Designing a minibinder against a Desulfovibrionaceae toxin-antitoxin repressor

A lysine in one of the target's loops sat at the middle of this site, offering a positive charge, a long hydrocarbon stem to lie against and a backbone open to hydrogen bonding. The target was the cytotoxic translational repressor of a toxin-antitoxin stability system from Desulfovibrionaceae, or possibly one domain of it, and the binder was an 88-residue helical minibinder. All structures and effects on binding described here were computed, not measured.

Target sequence: MTFSPKAKKQKTKLPARIAERLDALRIKIEATGPIQSNILHFGRLQGWPGETYHGHLNKGRPTYVVIWQVEKDSVQVVEVIYAGTHEKAPY

Starting binder: SPYYKLSPRERRLARKYFRVLLKNRRFRRALRKLLDHPKENDQDAYDTAYEVILEILKADPSLSRDEVSKVANEIHDQIVAEVDRLAA

Backbone model:
């Protein structure tokens, strides 16, 4: 699993505990794939290219969210394209 | 919004299971910490509460994965709303 240039920069700005949760999510996606139904508010983003998923990295507030995208025709290639606050998410 | 809308059944399940959760000692302890210290944003208490929510919902074989996810989200969001109210 990779990070887009934008998401890589966003990760460096995350609180340490949130960045740790993002790393844990990476491990889960690499192990079990992009469907992560136990993640709070997990879902597929309708109207987005390909298979684009999202979920919350933490509970309560402030809310941090992550968006990841499966490369077309390759479920083994997953890219994080957003990691930041819910308020600034590109929804 | 990417979030799901709840059906009447899912709303009934959320009310039912919130009452069940209030009888669970681990959930009550986590909830008490959250409500007693609403400005602390206690991630461990939230994680524990959410873990218990999932455990209890998953134990009901009549619930689909989608129902478990949606009902768990709703119960969690209600807790956050009450914590926000107390922190105001």
């Amino acid at each position: 699993m990779t990070f887009s240039p934008k998401a890589k920069k966003q990760k460096t700005k995350l609180p340490a505990r949130i960045a740790e949760r993002l790393d844990a999510l990476r491990i889960k996606i690499e192990a079990t794939g992009p469907i992560q139904s136990n993640i709070l508010h997990f879902g597929r983003l309708q109207g987005w290219p390909g298979e684009t998923y999202h979920g919350h990295l933490n509970k309560g507030r402030p809310t941090y969210v992550v968006i990841w995208q499966v490369e077309k025709d390759s479920v083994q290639v997953v890219e994080v394209i957003y990691a930041g606050t819910h308020e600034k998410a590109p929804y | 919004s990417p979030y799901y809308k709840l059906s009447p059944r899912e709303r009934r399940l959320a009310r039912k299971y919130f009452r069940v959760l209030l009888k669970n000692r681990r959930f009550r302890r986590a909830l008490r910490k959250l409500l007693d210290h609403p400005k602390e944003n206690d991630q461990d208490a939230y994680d524990t509460a959410y873990e218990v929510i999932l455990e209890i919902l998953k134990a009901d074989p009549s619930l689909s994965r989608d129902e478990v996810s949606k009902v768990a989200n709703e119960i969690h969001d209600q807790i956050v709303a009450e914590v926000d109210r107390l922190a105001a």

That lysine was Lys59. From the binder's third helix, Asp47 formed salt bridges with it and with target Arg21, Tyr46 and Tyr50 lay against it, and Gln43 hydrogen bonded to its backbone. Further along the same helix, Leu54 and Lys58 met target Asn38. The binder's fourth helix ran past target Leu40, His41, Lys59 and Arg61. Each variant carried a mutation in the binder and was compared with the template, meaning the best design up to that point.

The variant with aspartate 84 to glutamine was predicted to associate with the target less readily than the template. Asp84, in the fourth helix, had rested against target Arg61 and formed a salt bridge with it. The neutral glutamine only grazed target Gln46, and the binder sat in a different pose, suggesting that the charge pair had helped to position it.

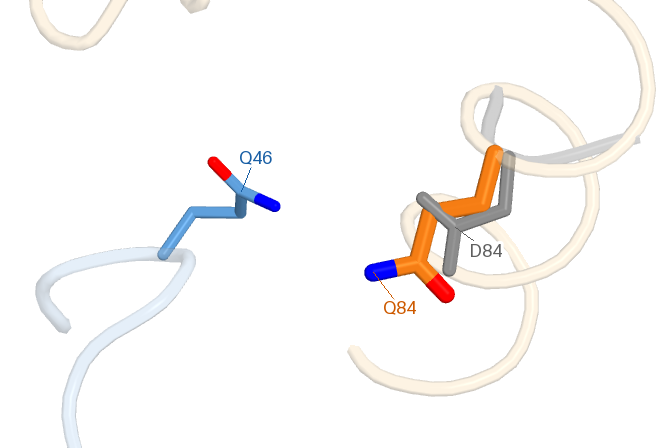
Aspartate 84 to glutamine near target Gln46, with the old binder laid onto the new pose, the old side chain in gray, the new one in orange and target residues in blue. In every panel, a dashed line is a polar contact in that particular model; some don't hold up in repeat predictions, and the text doesn't count them.

The binder bearing tyrosine 50 to phenylalanine was expected to stick to the target less well than the template. Tyr50 had lain against target Leu40 and Lys59, whereas Phe50 met target Ile35, Phe42, Arg44 and Tyr53 in an altered pose. Only a hydroxyl was removed, so that polar tip may have helped to decide where the ring settled.

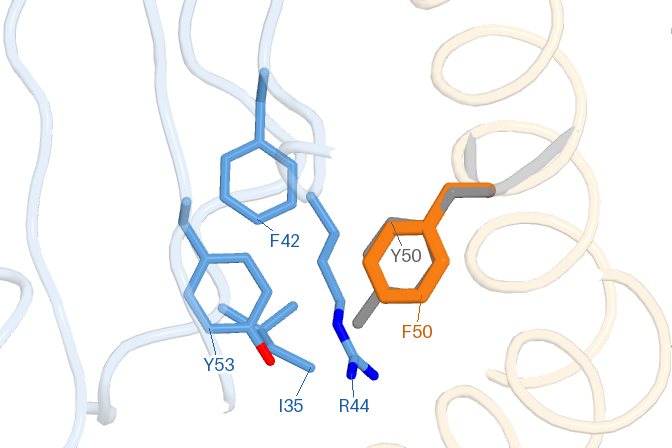
Tyrosine 50 to phenylalanine among target Ile35, Phe42, Arg44 and Tyr53, with the old binder laid onto the new pose.

Our calculations estimated that aspartate 47 to proline greatly diminished binding. Proline could not replace the salt bridges to target Arg21 and Lys59, and no reliable placement of the binder emerged. Lacking a backbone amide hydrogen, it may also have disturbed the third helix.

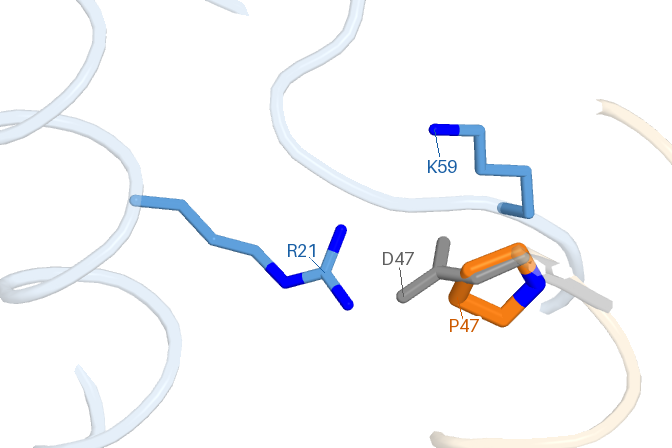
Aspartate 47 to proline, overlaid on the template's pose beside target Arg21 and Lys59.

In short, the prediction for aspartate 47 to methionine was much worse. Methionine is comfortable in helices, yet the binder's position was again uncertain. This pointed to the missing charge, since a hydrophobic side chain had little to offer the positive ends of target Arg21 and Lys59.

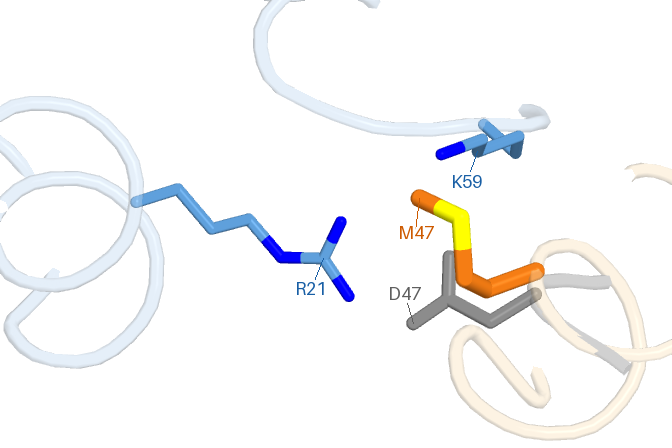
Aspartate 47 to methionine, overlaid on the template's pose beside target Arg21 and Lys59.

With aspartate 47 to asparagine, the binder was computed to associate far less readily than the template, and it had no dependable pose. Asparagine has nearly the size and shape of aspartate but is neutral, which made this the clearest sign that target Arg21 and Lys59 called for a negative partner.

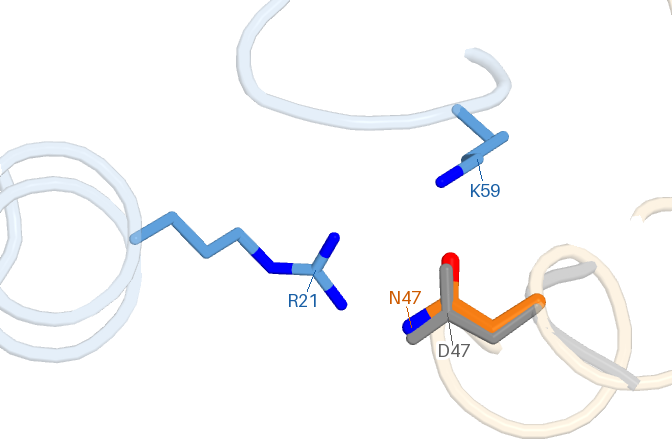
Aspartate 47 to asparagine, overlaid on the template's pose beside target Arg21 and Lys59.

The binder carrying serine 69 to threonine was predicted to hold the target far more weakly than the template. Ser69, in the fourth helix, had only brushed target Ser37, yet the variant could not be placed with confidence. Threonine's branched side chain may have fitted poorly, but so light a contact did not explain so large a loss.

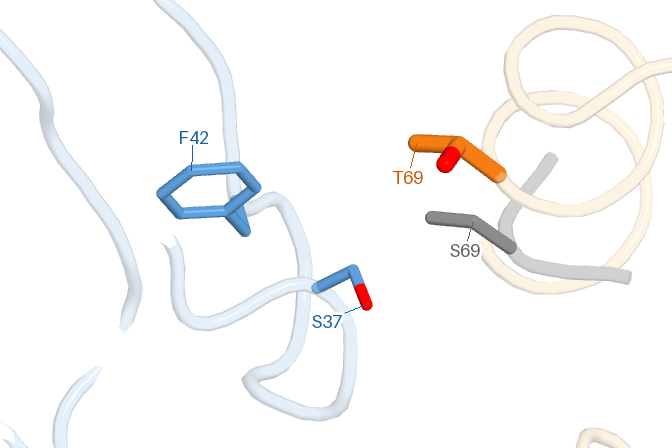
Serine 69 to threonine, with target Ser37 and Phe42.

By our estimate, serine 69 to aspartate sharply reduced binding. A charged group replaced the small hydroxyl near target Ser37, and no trustworthy pose was found. Both replacements at this position were larger than serine, so a shortage of room was one possible cause.

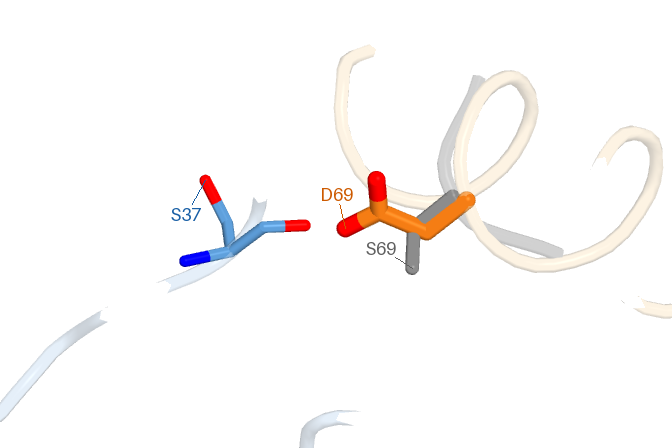
Serine 69 to aspartate, with target Ser37.

The computed verdict on aspartate 47 to tryptophan was far worse. A bulky, uncharged ring took the place of the carboxylate that had bridged target Arg21 and Lys59, leaving the pose unresolved. The replacements at this position differed widely in shape, and loss of the negative charge was the likeliest common cause.

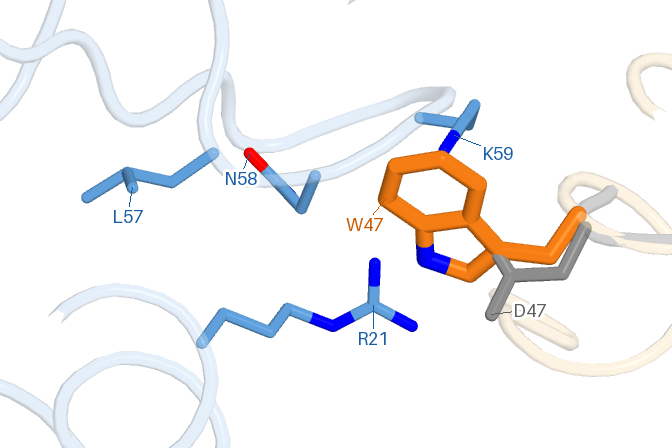
Aspartate 47 to tryptophan, overlaid on the template's pose beside target Arg21, Leu57, Asn58 and Lys59.

The aspartate 84 to valine variant was modelled as associating much less readily than the template. Valine could not form the salt bridge to target Arg61, and the binder found no convincing position. As with glutamine, the lost charge probably mattered, and valine's branching, which is awkward in helices, may have added to the cost.

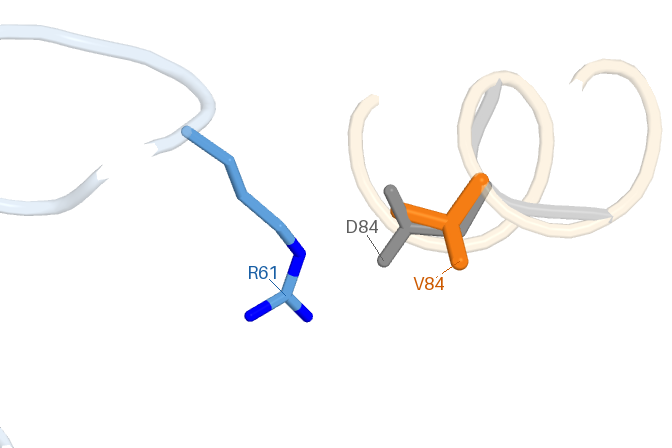
Aspartate 84 to valine, overlaid on the template's pose beside target Arg61.

The binder bearing lysine 58 to histidine was predicted to stick better than the template, and became the new template. His58 kept the hydrogen bond that lysine had made to target Asn38. Elsewhere, binder Tyr50 gained a hydrogen bond to the backbone of that asparagine, while binder Tyr3 lost its bond to target His86. The shorter, stiffer histidine may have seated the third helix better, and removing a positive charge may have suited this basic site.

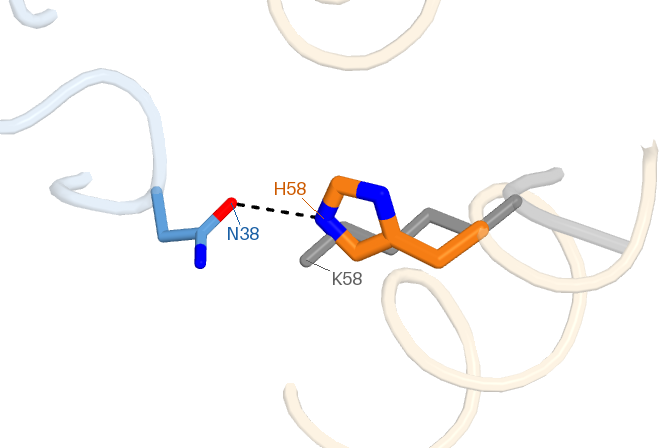
Lysine 58 to histidine, with target Asn38.

Our calculations indicated that histidine 76 to phenylalanine severely weakened binding. His76, in the fourth helix, had nestled against target Leu40 and Lys59, whereas the variant had no reliable pose. Phenylalanine kept a flat ring but was larger and had no ring nitrogens, so size or polarity could have been responsible.

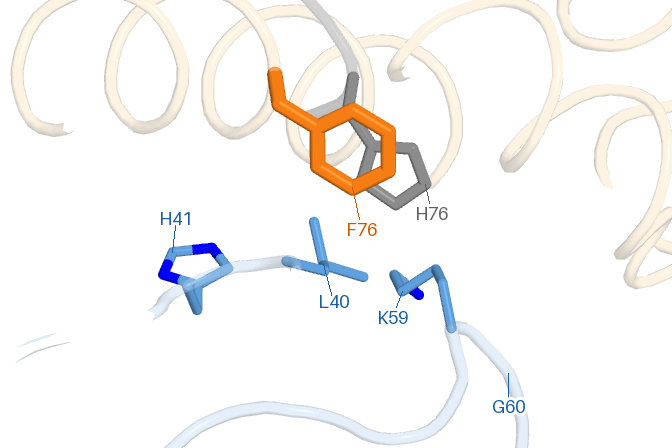
Histidine 76 to phenylalanine, with target Leu40, His41, Lys59 and Gly60.

Put briefly, asparagine 41 to tyrosine was predicted to be much worse. From a binder loop, Asn41 had leaned on target Arg61 and hydrogen bonded to its backbone. With tyrosine the binder's placement was uncertain, perhaps because the long ring could not reproduce a bond made at such short reach.

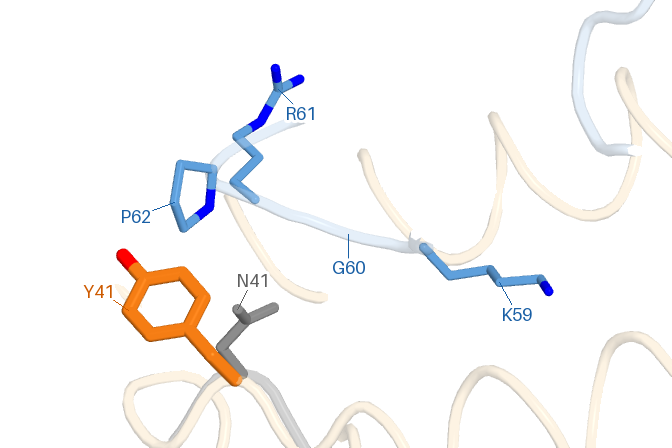
Asparagine 41 to tyrosine, overlaid on the template's pose beside target Lys59, Gly60, Arg61 and Pro62.

The variant with histidine 76 to tyrosine was expected to associate far less readily than the template. As with phenylalanine, the fit against target Leu40 and Lys59 gave way to an undetermined pose. A hydroxyl on a larger ring was apparently no substitute for histidine's compact, polar one.

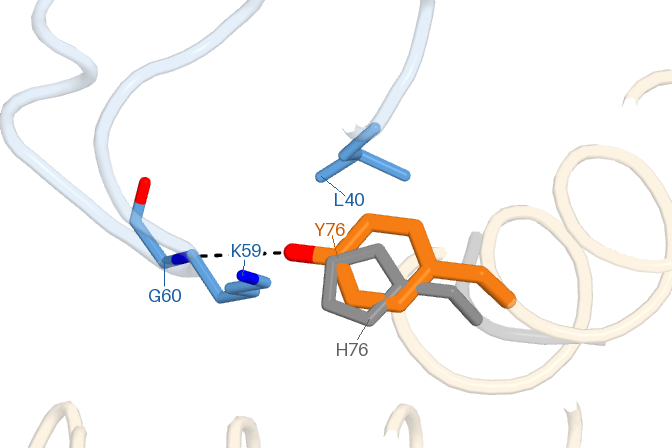
Histidine 76 to tyrosine, with target Leu40, Lys59 and Gly60.

The binder with aspartate 77 to glutamate was computed to grip the target much less well than the template. Glu77, in the fourth helix, kept the hydrogen bond to target His41 and also pressed against that residue, but binder Tyr50 lost its bond to the backbone of target Asn38. The extra methylene may have nudged the binder out of register, although the contacts did not fully account for the size of the drop.

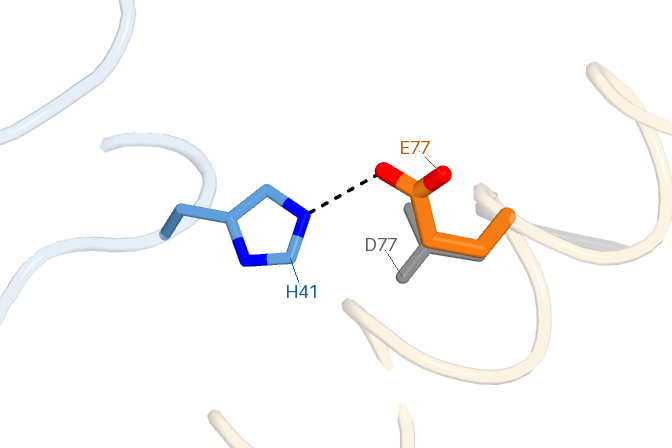
Aspartate 77 to glutamate, with target His41.

We estimated that asparagine 41 to arginine greatly lowered binding. The small amide that had bonded to the backbone of target Arg61 became a long, positive side chain, and no credible pose resulted. Repulsion from target Lys59 and Arg61 was possible, but excess size would also explain the result with tyrosine.

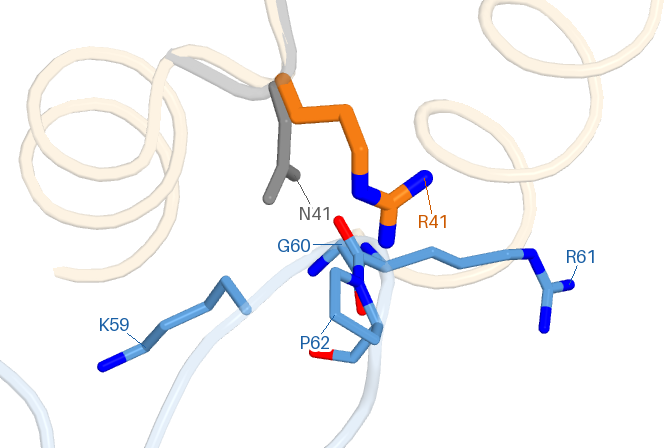
Asparagine 41 to arginine, overlaid on the template's pose beside target Lys59, Gly60, Arg61 and Pro62.

In a word, the prediction for asparagine 73 to serine was better, and the mutation joined His58 in the template. Like asparagine, Ser73 lay against target His41 and hydrogen bonded to its backbone. Binder Ser69 now bonded to the backbone of target Ser37, binder Asp77 closed against target His41, and binder Tyr3 made contact with target His54. The shorter side chain probably let the fourth helix draw nearer while doing the same job.

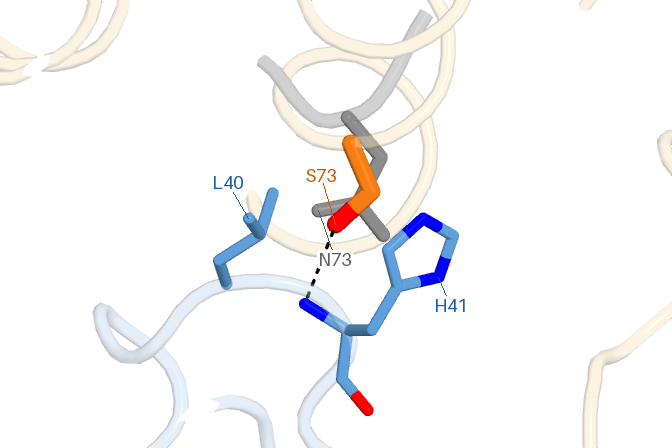
Asparagine 73 to serine, with target Leu40 and His41.

The glutamine 43 to glutamate variant was predicted to associate more readily than the template, and was carried forward. Gln43 had bonded to the backbone of target Lys59. Glu43 kept that bond, added others to target Asn58 and the backbone of Gly60, and lay against Asn58 and Lys59. Binder Asn41 settled against target Gly60 and Arg61, and binder Tyr50 bonded to the backbone of target Leu40, though binder Tyr3 lost a bond to target His56. A carboxylate accepts hydrogen bonds at both oxygens, which plausibly suited the backbone amides of this positively charged loop.

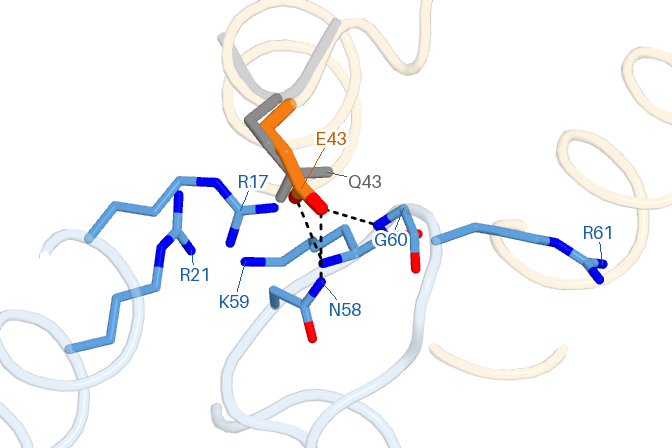
Glutamine 43 to glutamate, with target Arg17, Arg21, Asn58, Lys59, Gly60 and Arg61.

The binder bearing proline 2 to alanine was expected to stick about as well as the template, which was retained. Neither residue made lasting contact with the target from the binder's opening loop. Neighboring Tyr3 regained its hydrogen bond to target His56, with no evident benefit.

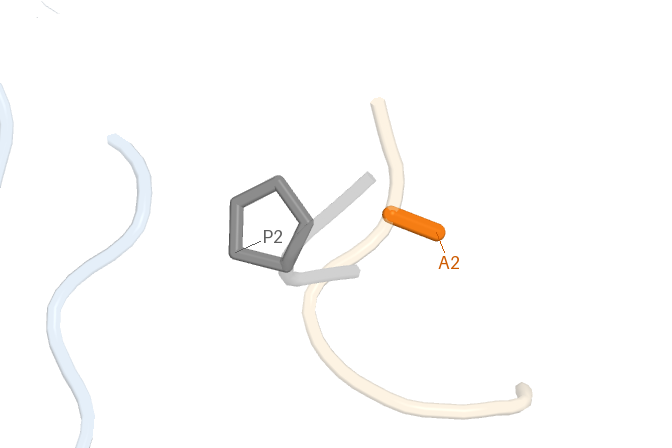
Proline 2 to alanine, with the old binder laid onto the new pose and no target residue close enough to draw.

Our calculations estimated that arginine 65 to asparagine left binding about the same, and the mutation was not kept. Arg65, in the fourth helix, had skimmed target Ile35 and Ser37, and Asn65 skimmed only Ser37. Binder Pro2 came to rest on target Leu45 and His54, while binder Tyr50 lost its bond to the backbone of target Leu40. These shifts may have offset each other.

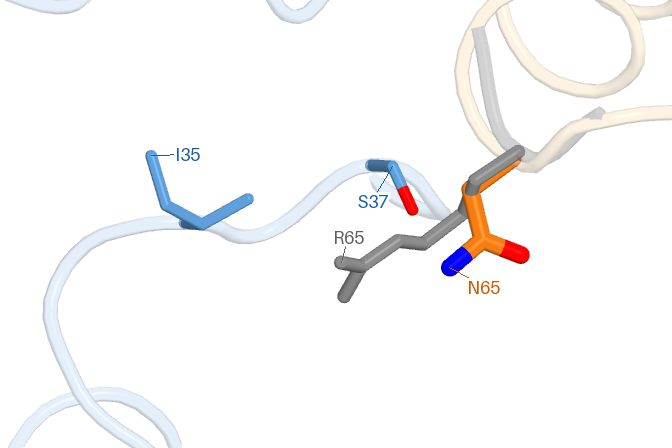
Arginine 65 to asparagine, with target Ile35 and Ser37.

The best design overall combined lysine 58 to histidine, asparagine 73 to serine and glutamine 43 to glutamate. It was predicted to bind far better than the starting binder, and its interface was modelled with confidence.

Final binder: SPYYKLSPRERRLARKYFRVLLKNRRFRRALRKLLDHPKENDEDAYDTAYEVILEILHADPSLSRDEVSKVASEIHDQIVAEVDRLAA

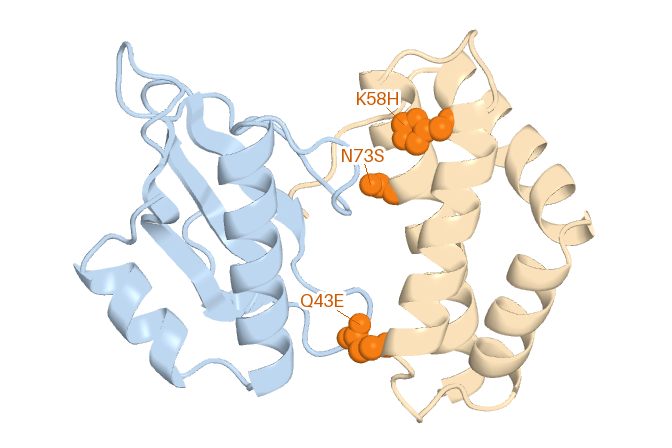
The whole final complex, with the target in pale blue, the binder in pale orange and the side chains that differ from the start as orange spheres.

The predictions favored a binder that met the target's basic residues with well-placed acids: Asp47 against target Arg21 and Lys59, Asp84 against target Arg61, and Glu43 along the target loop from Asn58 to Gly60. Around target Lys59, they favored the hydroxyl-bearing ring of binder Tyr50 and the compact, polar ring of binder His76. Binder Tyr46 and Leu54 also supplied packing, though neither was varied.

Elsewhere the predictions preferred compact hydrogen-bonding side chains on the binder: Asn41 at target Arg61, His58 at target Asn38, Ser69 at target Ser37, and Ser73 and Asp77 at target His41. Binder positions 2 and 65 tolerated the mutations tried. The changes to avoid, as computed, were removing the charge at binder position 47 or 84, dropping the hydroxyl at 50, and enlarging the side chain at 41, 69, 76 or 77.